The target is thioredoxin from Pontimonas.

Target sequence: MPVTITLIGKPGCHLCDDARAVIAEVADDALDVEFDEVSLDDNPLWSELYGELIPVVLVNGKELAHWRVDKKELSHAVNTALAEAS

Starting nanobody, numbered sequentially along the chain: EVQLVESGGGLVQAGGSLRLSCAASGFEDGFAIDYWYRQAPGKEREWVAAISSYGRPKYADSVKGRFTISRDNSKNTVYLQMNSLKPEDTAVYYCNVEQLIGIYRLYSYWGQGTQVTVSS

Here is the predicted structure of the unmutated complex.
């Protein structure tokens, strides 16, 4: 089963651009990895309750990091999830 | 799959307090908002409070300053502390979880409700 990396962010988010770059590198290095991006702008309550924490990076729906994501940490989480899925 | 069970309802005099609990089972770690809603007889269900996974709360104006939503992640339980209760707070109280899973997918789960009755 593929592992999904999700970036929760919003338009005009500078830190989201940084996180997106890290995610792209990790996703390019692995098979069976999908990258989803979700904007909080479409849901006002979610924006209010989570807006100060974006960007949020999830691996298979579980939060790995917020604001900034480390490439080694993301790679490790993805590889662990891939091993568990096999 | 998440299952939610509310508890802590009952009969209380105006000015009193109750603490409601919403225990989740089958809960997967995820990005979610937990809600309390209530429905009085003959009225539409109304939102009462919400809390993020990180503990950031929001309240309906009618309960601000009187109700406190909180969570204990070690028990997968969300609480509603209700103080200074009024007869108009009488309702069935429901917990609800909205979980964000992938692009544009929100799953919504509801408990069966717990009755709160506030007598004057």
């Amino acid at each position: 089963m593929p592992v999904t990396i999700t970036l929760i962010g919003k338009p005009g988010c500078h830190l989201c651009d940084d996180a997106r770059a890290v995610i792209a590198e990790v996703a390019d290095d692995a098979l069976d990895v999908e990258f989803d991006e979700v904007s909080l702008d479409d849901n006002p309550l979610w924006s209010e309750l989570y807006g100060e924490l974006i960007p949020v990076v999830l691996v298979n729906g579980k939060e790995l990091a917020h604001w900034r994501v480390d490439k080694k940490e993301l790679s490790h989480a993805v590889n662990t999830a891939l091993a568990e899925a096999s | 799959e998440v299952q939610l069970v509310e508890s802590g309802g009952g009969l209380v005099q105006a000015g009193g307090s109750l603490r409601l609990s919403c225990a989740a089972s089958g809960f997967e770690d995820g990005f979610a908002i937990d809600y309390w809603y209530r429905q009085a007889p003959g009225k539409e269900r109304e939102w009462v409070a919400a809390i993020s996974s990180y503990g950031r709360p929001k309240y309906a104006d009618s309960v601000k300053g009187r109700f406190t939503i909180s969570r204990d992640n070690s028990k997968n339980t969300v609480y509603l502390q209700m103080n200074s209760l009024k007869p108009e707070d009488t309702a069935v109280y429901y917990c609800n979880v909205e979980q964000l899973i992938g692009i544009y997918r929100l799953y919504s789960y509801w408990g069966q409700g717990t009755q709160v009755t506030v007598s004057s």

All structures here, and all judgments of whether a mutation helps or harms binding, come from computation rather than measurement.

## Design 1: A50->N and I51->F

Two adjacent CDR2 residues change together. Binder A50 only grazes the target's helical L45 and L49, and binder I51 grazes L49. For binding to the target, A50->N with I51->F is predicted to be strongly detrimental. The variant has no reliable pose, so its contacts cannot be read. Both replacements are larger and may crowd the helix, but this design cannot separate their effects, and the starting nanobody stays.

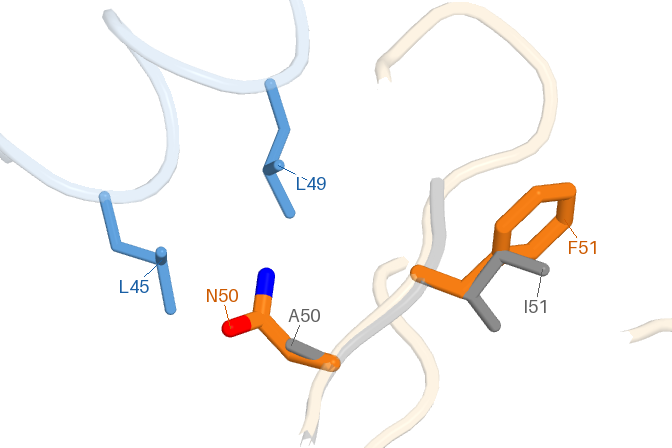
A50->N and I51->F laid onto the earlier pose beside target L45 and L49, with old side chains gray, new ones orange and target residues blue. Here and below, any dashes link polar atoms that lie close in one sampled model; the text counts only contacts that most of the models share.

## Design 2: A50->V

Binder A50, with its light touch on target L45 and L49, now changes alone. If A50->V is engineered into this binder, the target is expected to find it a much looser partner. Again no trustworthy pose emerges, and alanine stays. Valine suits leucine neighbours chemically, so its failure, alongside that of the asparagine variant, suggests a lack of room. A position with little contact may still need to be small.

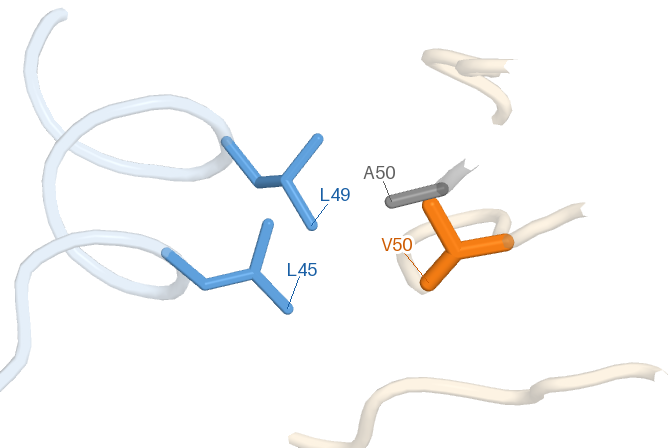
A50->V beside target L45 and L49.

## Design 3: I103->A

In CDR3, binder I103 rests against D36, an acidic residue on a target strand. The prediction for I103->A is affinity-enhancing. Alanine still packs on D36 and adds a hydrogen bond to it through the binder's backbone. A bulky hydrocarbon is a poor companion for a carboxylate, and trimming it probably lets the main chain approach. This becomes the best design so far.

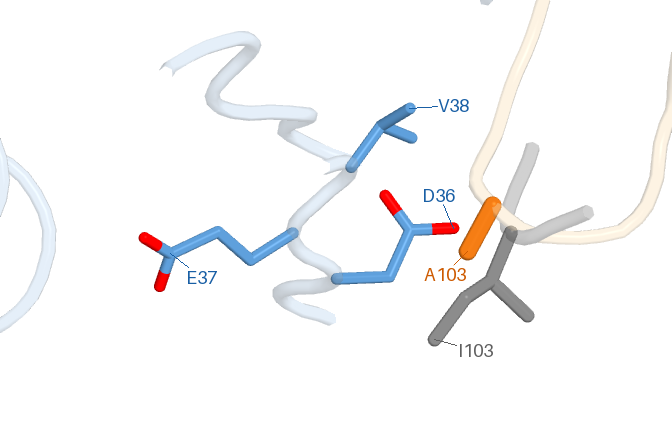
I103->A with target D36, E37 and V38.

## Design 4: S52->N and G102->T

Binder S52 in CDR2 packs on target Y50, while G102 in CDR3 skims the target's strand residues T6, D36 and V38. With S52->N and G102->T, the binder is computed to bind more strongly than the best design so far. N52 keeps the Y50 contact and hydrogen-bonds to the backbone of target L49. T102 packs on target T4, and binder I101 gains a backbone-to-backbone hydrogen bond with G61 in a target loop.

Asparagine reaches farther than serine, and threonine may steady a loop that glycine leaves flexible. Either could account for the gain, and both are carried forward.

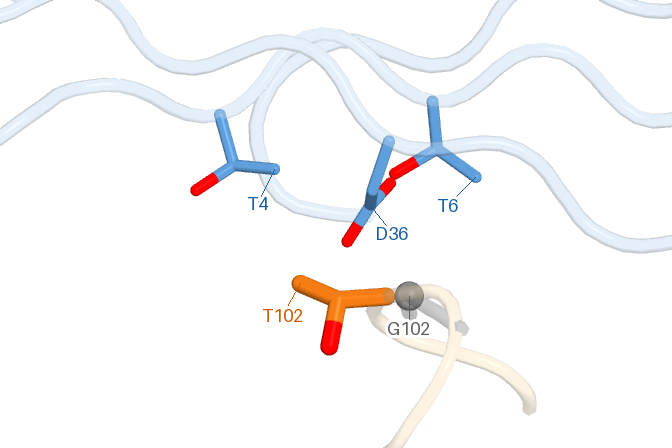
G102->T with target T4, T6 and D36.

## Design 5: F31->L and I101->D

Binder F31 in CDR1 sits in a hydrophobic patch formed by target I8, W46, Y50, V56 and L58. Binder I101 makes the backbone bond to target G61. For F31->L with I101->D, predicted binding is greatly weakened relative to the best design so far.

L31 keeps the patch except for L58, but D101 has no steady partner. CDR3 loses the contacts of L100, T102 and A103 with target I8, T4 and D36, respectively, although binder Y104 picks up target V38 and binder L106 picks up W46. The loop appears to shift, perhaps because of the new charge. Neither mutation is kept.

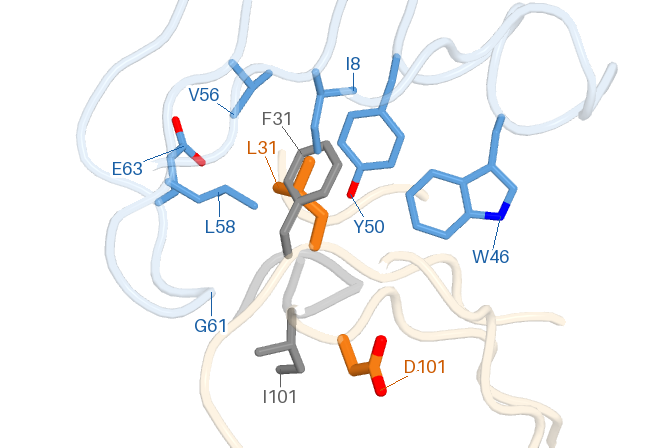
F31->L and I101->D with target I8, W46, Y50, V56, L58, G61 and E63.

## Design 6: L100->I

Binder L100 in CDR3 packs against target I8, V38 and W46, where strands and helix meet. Once L100->I is adopted, the binder is predicted to hold the target more tightly. Isoleucine touches the same residues, and neighbouring I101 now also packs on target G61. Since the two side chains are isomers, shape is the likely cause: branching nearer the backbone may settle the loop against the target. The mutation is carried forward.

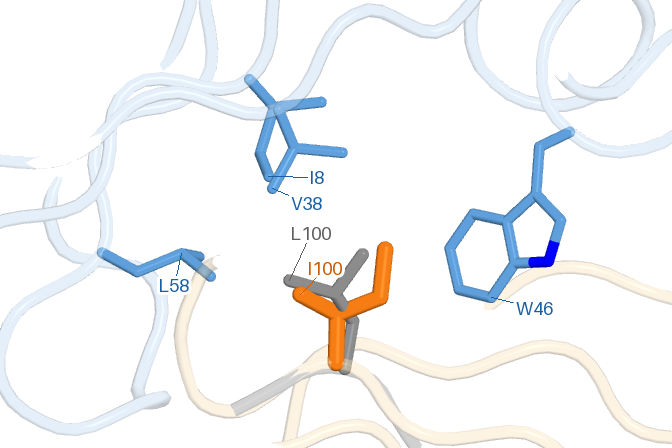
L100->I with target I8, V38, W46 and L58.

## Design 7: D29->E

Binder D29 in CDR1 makes only glancing contact with target K62. For binding to the target, D29->E is computed to be about neutral. The longer acid finds no lasting contact, with the lysine or anything else. Opposite charges at an exposed edge often stay solvated instead of pairing, which may be the case here. Aspartate is retained.

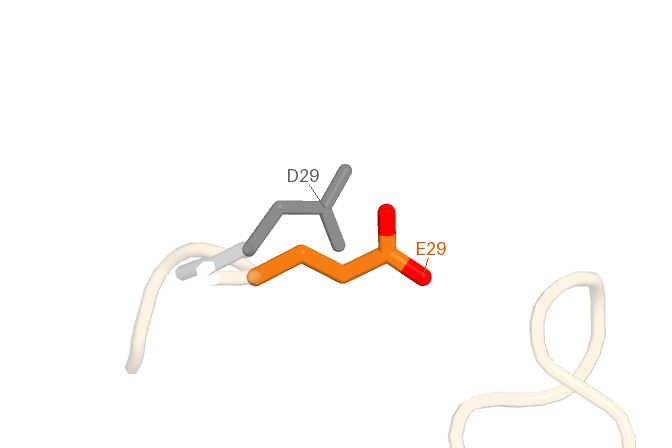
D29->E, with no target residue close enough to be drawn.

## Design 8: F31->L and L106->M

Binder F31 occupies the patch of target I8, W46, Y50, V56 and L58, while L106 in CDR3 has no steady target contact. If F31->L and L106->M are introduced together, the target is expected to find this binder a tighter partner. L31 reaches the whole patch, M106 packs on target V38, and binder G30 gains a backbone-to-backbone hydrogen bond with target G61.

Flexible methionine may reach where leucine could not, and a smaller residue at binder position 31 may let CDR1 lie closer. The credit cannot be divided, and both are kept. Since L31 is acceptable here, I101->D becomes the likelier cause of the loss in design 5.

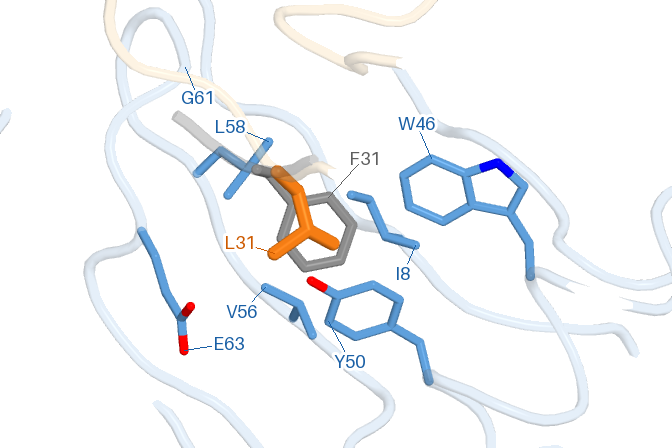
F31->L with target I8, W46, Y50, V56, L58, G61 and E63.

## Design 9: I100->W and T102->L

Binder I100 packs on target I8, V38 and W46, and binder T102 on target T4. The prediction for I100->W with T102->L is strongly affinity-reducing. Tryptophan keeps the same partners, but L102 leaves T4 and merely brushes target N60. The backbone bonds from binder G30 to target G61 and from binder A103 to target D36 disappear, and binder M106 moves from V38 to W46. Added bulk at either position may displace the loops, and neither mutation is kept.

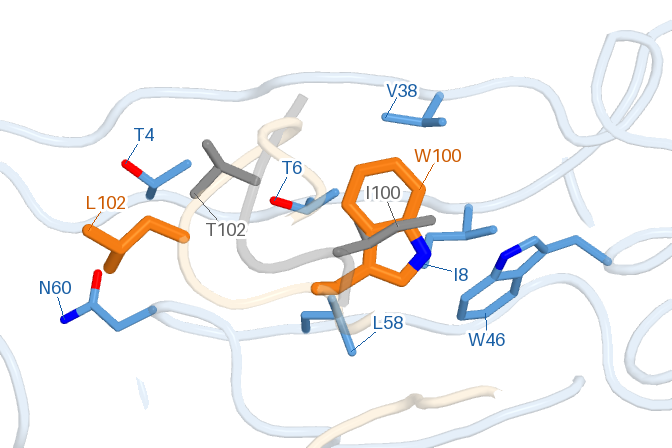
I100->W and T102->L with target T4, T6, I8, V38, W46, L58 and N60.

## Design 10: Y104->W

Binder Y104 in CDR3 lies just within reach of target D36. With Y104->W, the binder is modelled to bind about as strongly as the best design so far. Tryptophan is equally marginal against D36, so the larger ring probably has no surface to cover. Tyrosine stays.

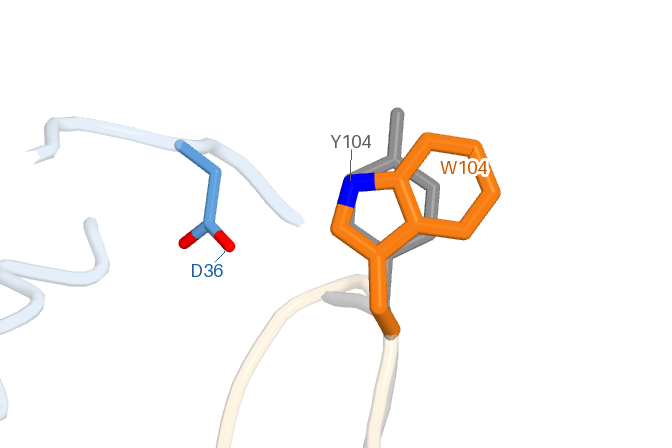
Y104->W beside target D36.

## Design 11: I33->V

Binder I33 in CDR1 lies against the target's helical W46, L49 and Y50. For I33->V, predicted binding is essentially unchanged. Valine preserves all of these contacts, suggesting that a branched hydrophobic side chain is enough and the extra carbon adds little. Isoleucine is retained.

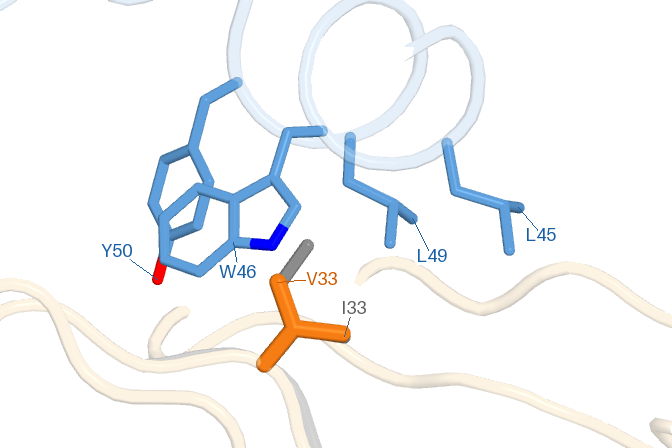
I33->V with target L45, W46, L49 and Y50.

## Design 12: S53->Y and T102->K

Binder S53 in CDR2 hydrogen-bonds to target Y50 through both backbone and side chain, and binder T102 packs on target T4. Once S53->Y and T102->K are in place, the binder is expected to hold the target far more loosely. Y53 keeps only the backbone bond, K102 still touches T4, and binder M106 loses target V38. These modest changes do not fully explain so large a drop. Either bigger side chain could fit poorly, and neither is kept.

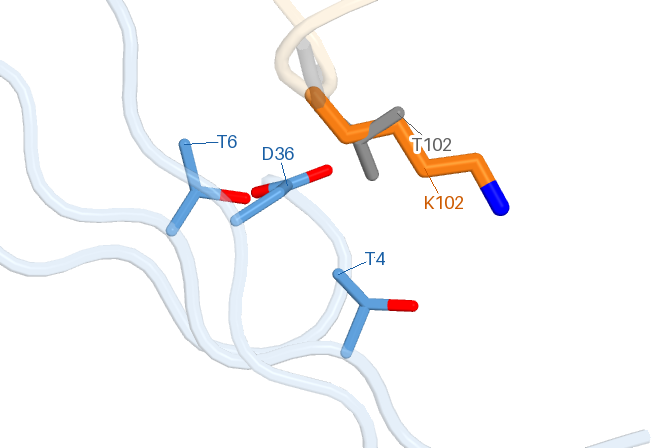
T102->K with target T4, T6 and D36.

## Design 13: S53->A

Binder S53, with its backbone and side-chain bonds to target Y50, now changes alone. For binding to the target, S53->A is predicted to be roughly neutral. The backbone bond survives, and the hydroxyl appears dispensable. Its loss is therefore unlikely to explain design 12, leaving the bulk of tyrosine or the lysine at binder position 102 as candidates. Serine stays.

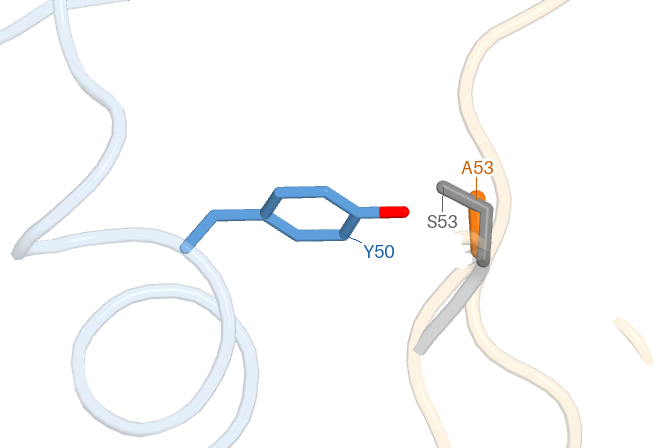
S53->A beside target Y50.

## Design 14: L31->K and T102->S

Binder L31 fills the patch of target I8, W46, Y50, V56 and L58, and binder T102 rests on target T4. If L31->K and T102->S are built in, the target is predicted to find the binder a much looser partner. Lysine lies along most of the patch and forms a salt bridge with target E63, but gives up L58. Serine only skims target T4, T6, D36 and V38.

The salt bridge may not repay the cost of placing a charge among hydrophobic residues, and the loss of threonine's methyl group may also matter. Neither mutation is carried forward.

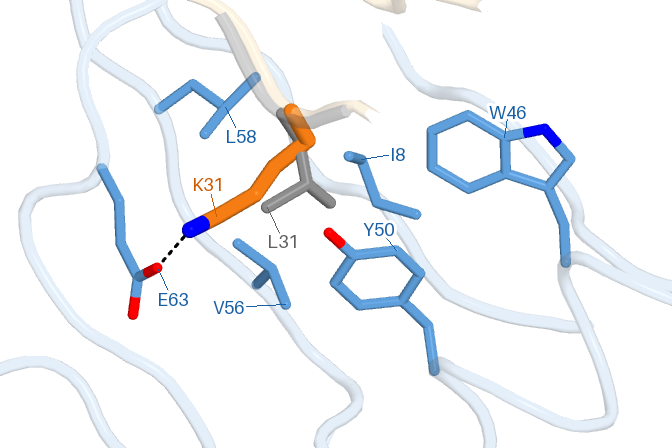
L31->K with target I8, W46, Y50, V56, L58 and E63.

## Design 15: Y54->K

Binder Y54 in CDR2 packs on target Y50 and L53 and hydrogen-bonds to target E63. The prediction for Y54->K is close to affinity-neutral. Lysine gives up the packing and makes a salt bridge with E63, apparently an even trade. This position probably has more access to water than binder position 31, making a charge easier to accommodate. Tyrosine is retained.

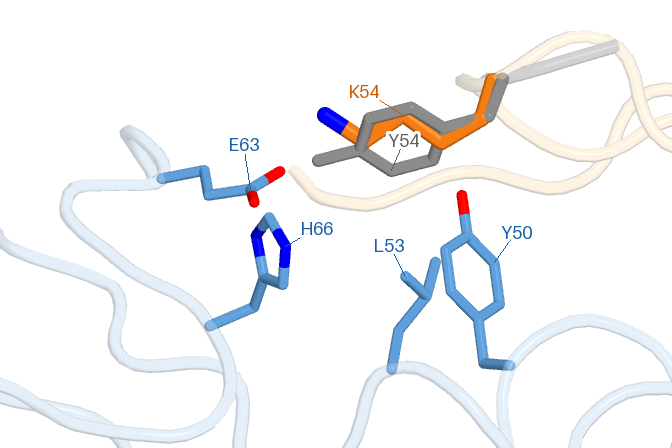
Y54->K with target Y50, L53, E63 and H66.

## Design 16: T102->H

Binder T102, which packs on target T4, is the only residue changed. With T102->H, the binder is computed to bind far more weakly than the best design so far. Histidine packs on target N60 instead, and binder M106 shifts from target V38 to W46, much as in design 9. The ring probably cannot take threonine's place against the strand, so CDR3 rearranges. This isolated result makes position 102 a plausible contributor to the losses in designs 9, 12 and 14 as well. Threonine stays.

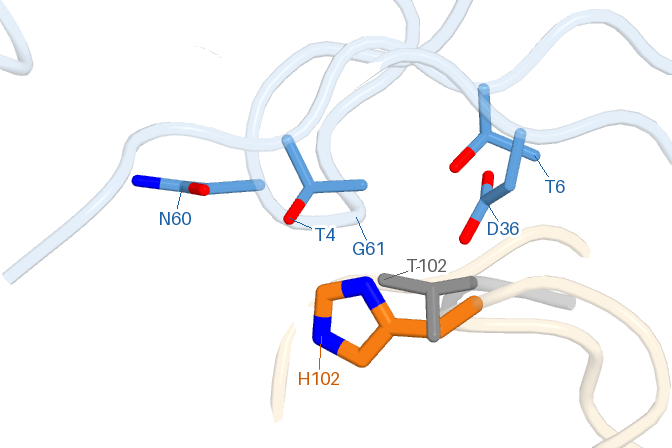
T102->H with target T4, T6, D36, N60 and G61.

## What the target favors

The best design overall is design 8, which carries F31->L, S52->N, L100->I, G102->T, I103->A and L106->M. It has a confidently modelled interface and is predicted to bind far better than the starting nanobody.

Final sequence: EVQLVESGGGLVQAGGSLRLSCAASGFEDGLAIDYWYRQAPGKEREWVAAINSYGRPKYADSVKGRFTISRDNSKNTVYLQMNSLKPEDTAVYYCNVEQIITAYRMYSYWGQGTQVTVSS

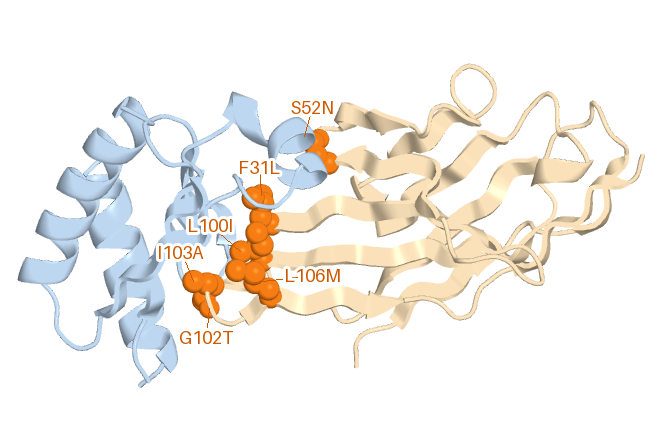
The whole final complex, with the target pale blue, the binder pale orange and the side chains that differ from the start as orange spheres.

The predictions favor medium-sized hydrophobic side chains at the centre: leucine at binder position 31 and isoleucine at 100, together covering target I8, V38, W46, Y50, V56 and L58. Isoleucine or valine serves at binder position 33, and methionine at 106 reaches target V38.

Backbone hydrogen bonds surround this core, from binder G30 and I101 to target G61, A32 and S53 to target Y50, and A103 to target D36. Binder N52 bonds to the backbone of target L49, and binder position 54 can meet target E63 with tyrosine or lysine. The salt bridges from binder R56 and K58 to target E52 and E48, and the hydrogen bond from binder E98 to target W46, are present in both the starting and final designs but untested.

The predictions also favor compact residues in the binder, with alanine at 50 and 103 and threonine at 102. They argue against enlarging position 50 or replacing T102 and, on the weaker evidence of paired mutations, against large aromatics at 53 or 100 and charges at 31 or 101.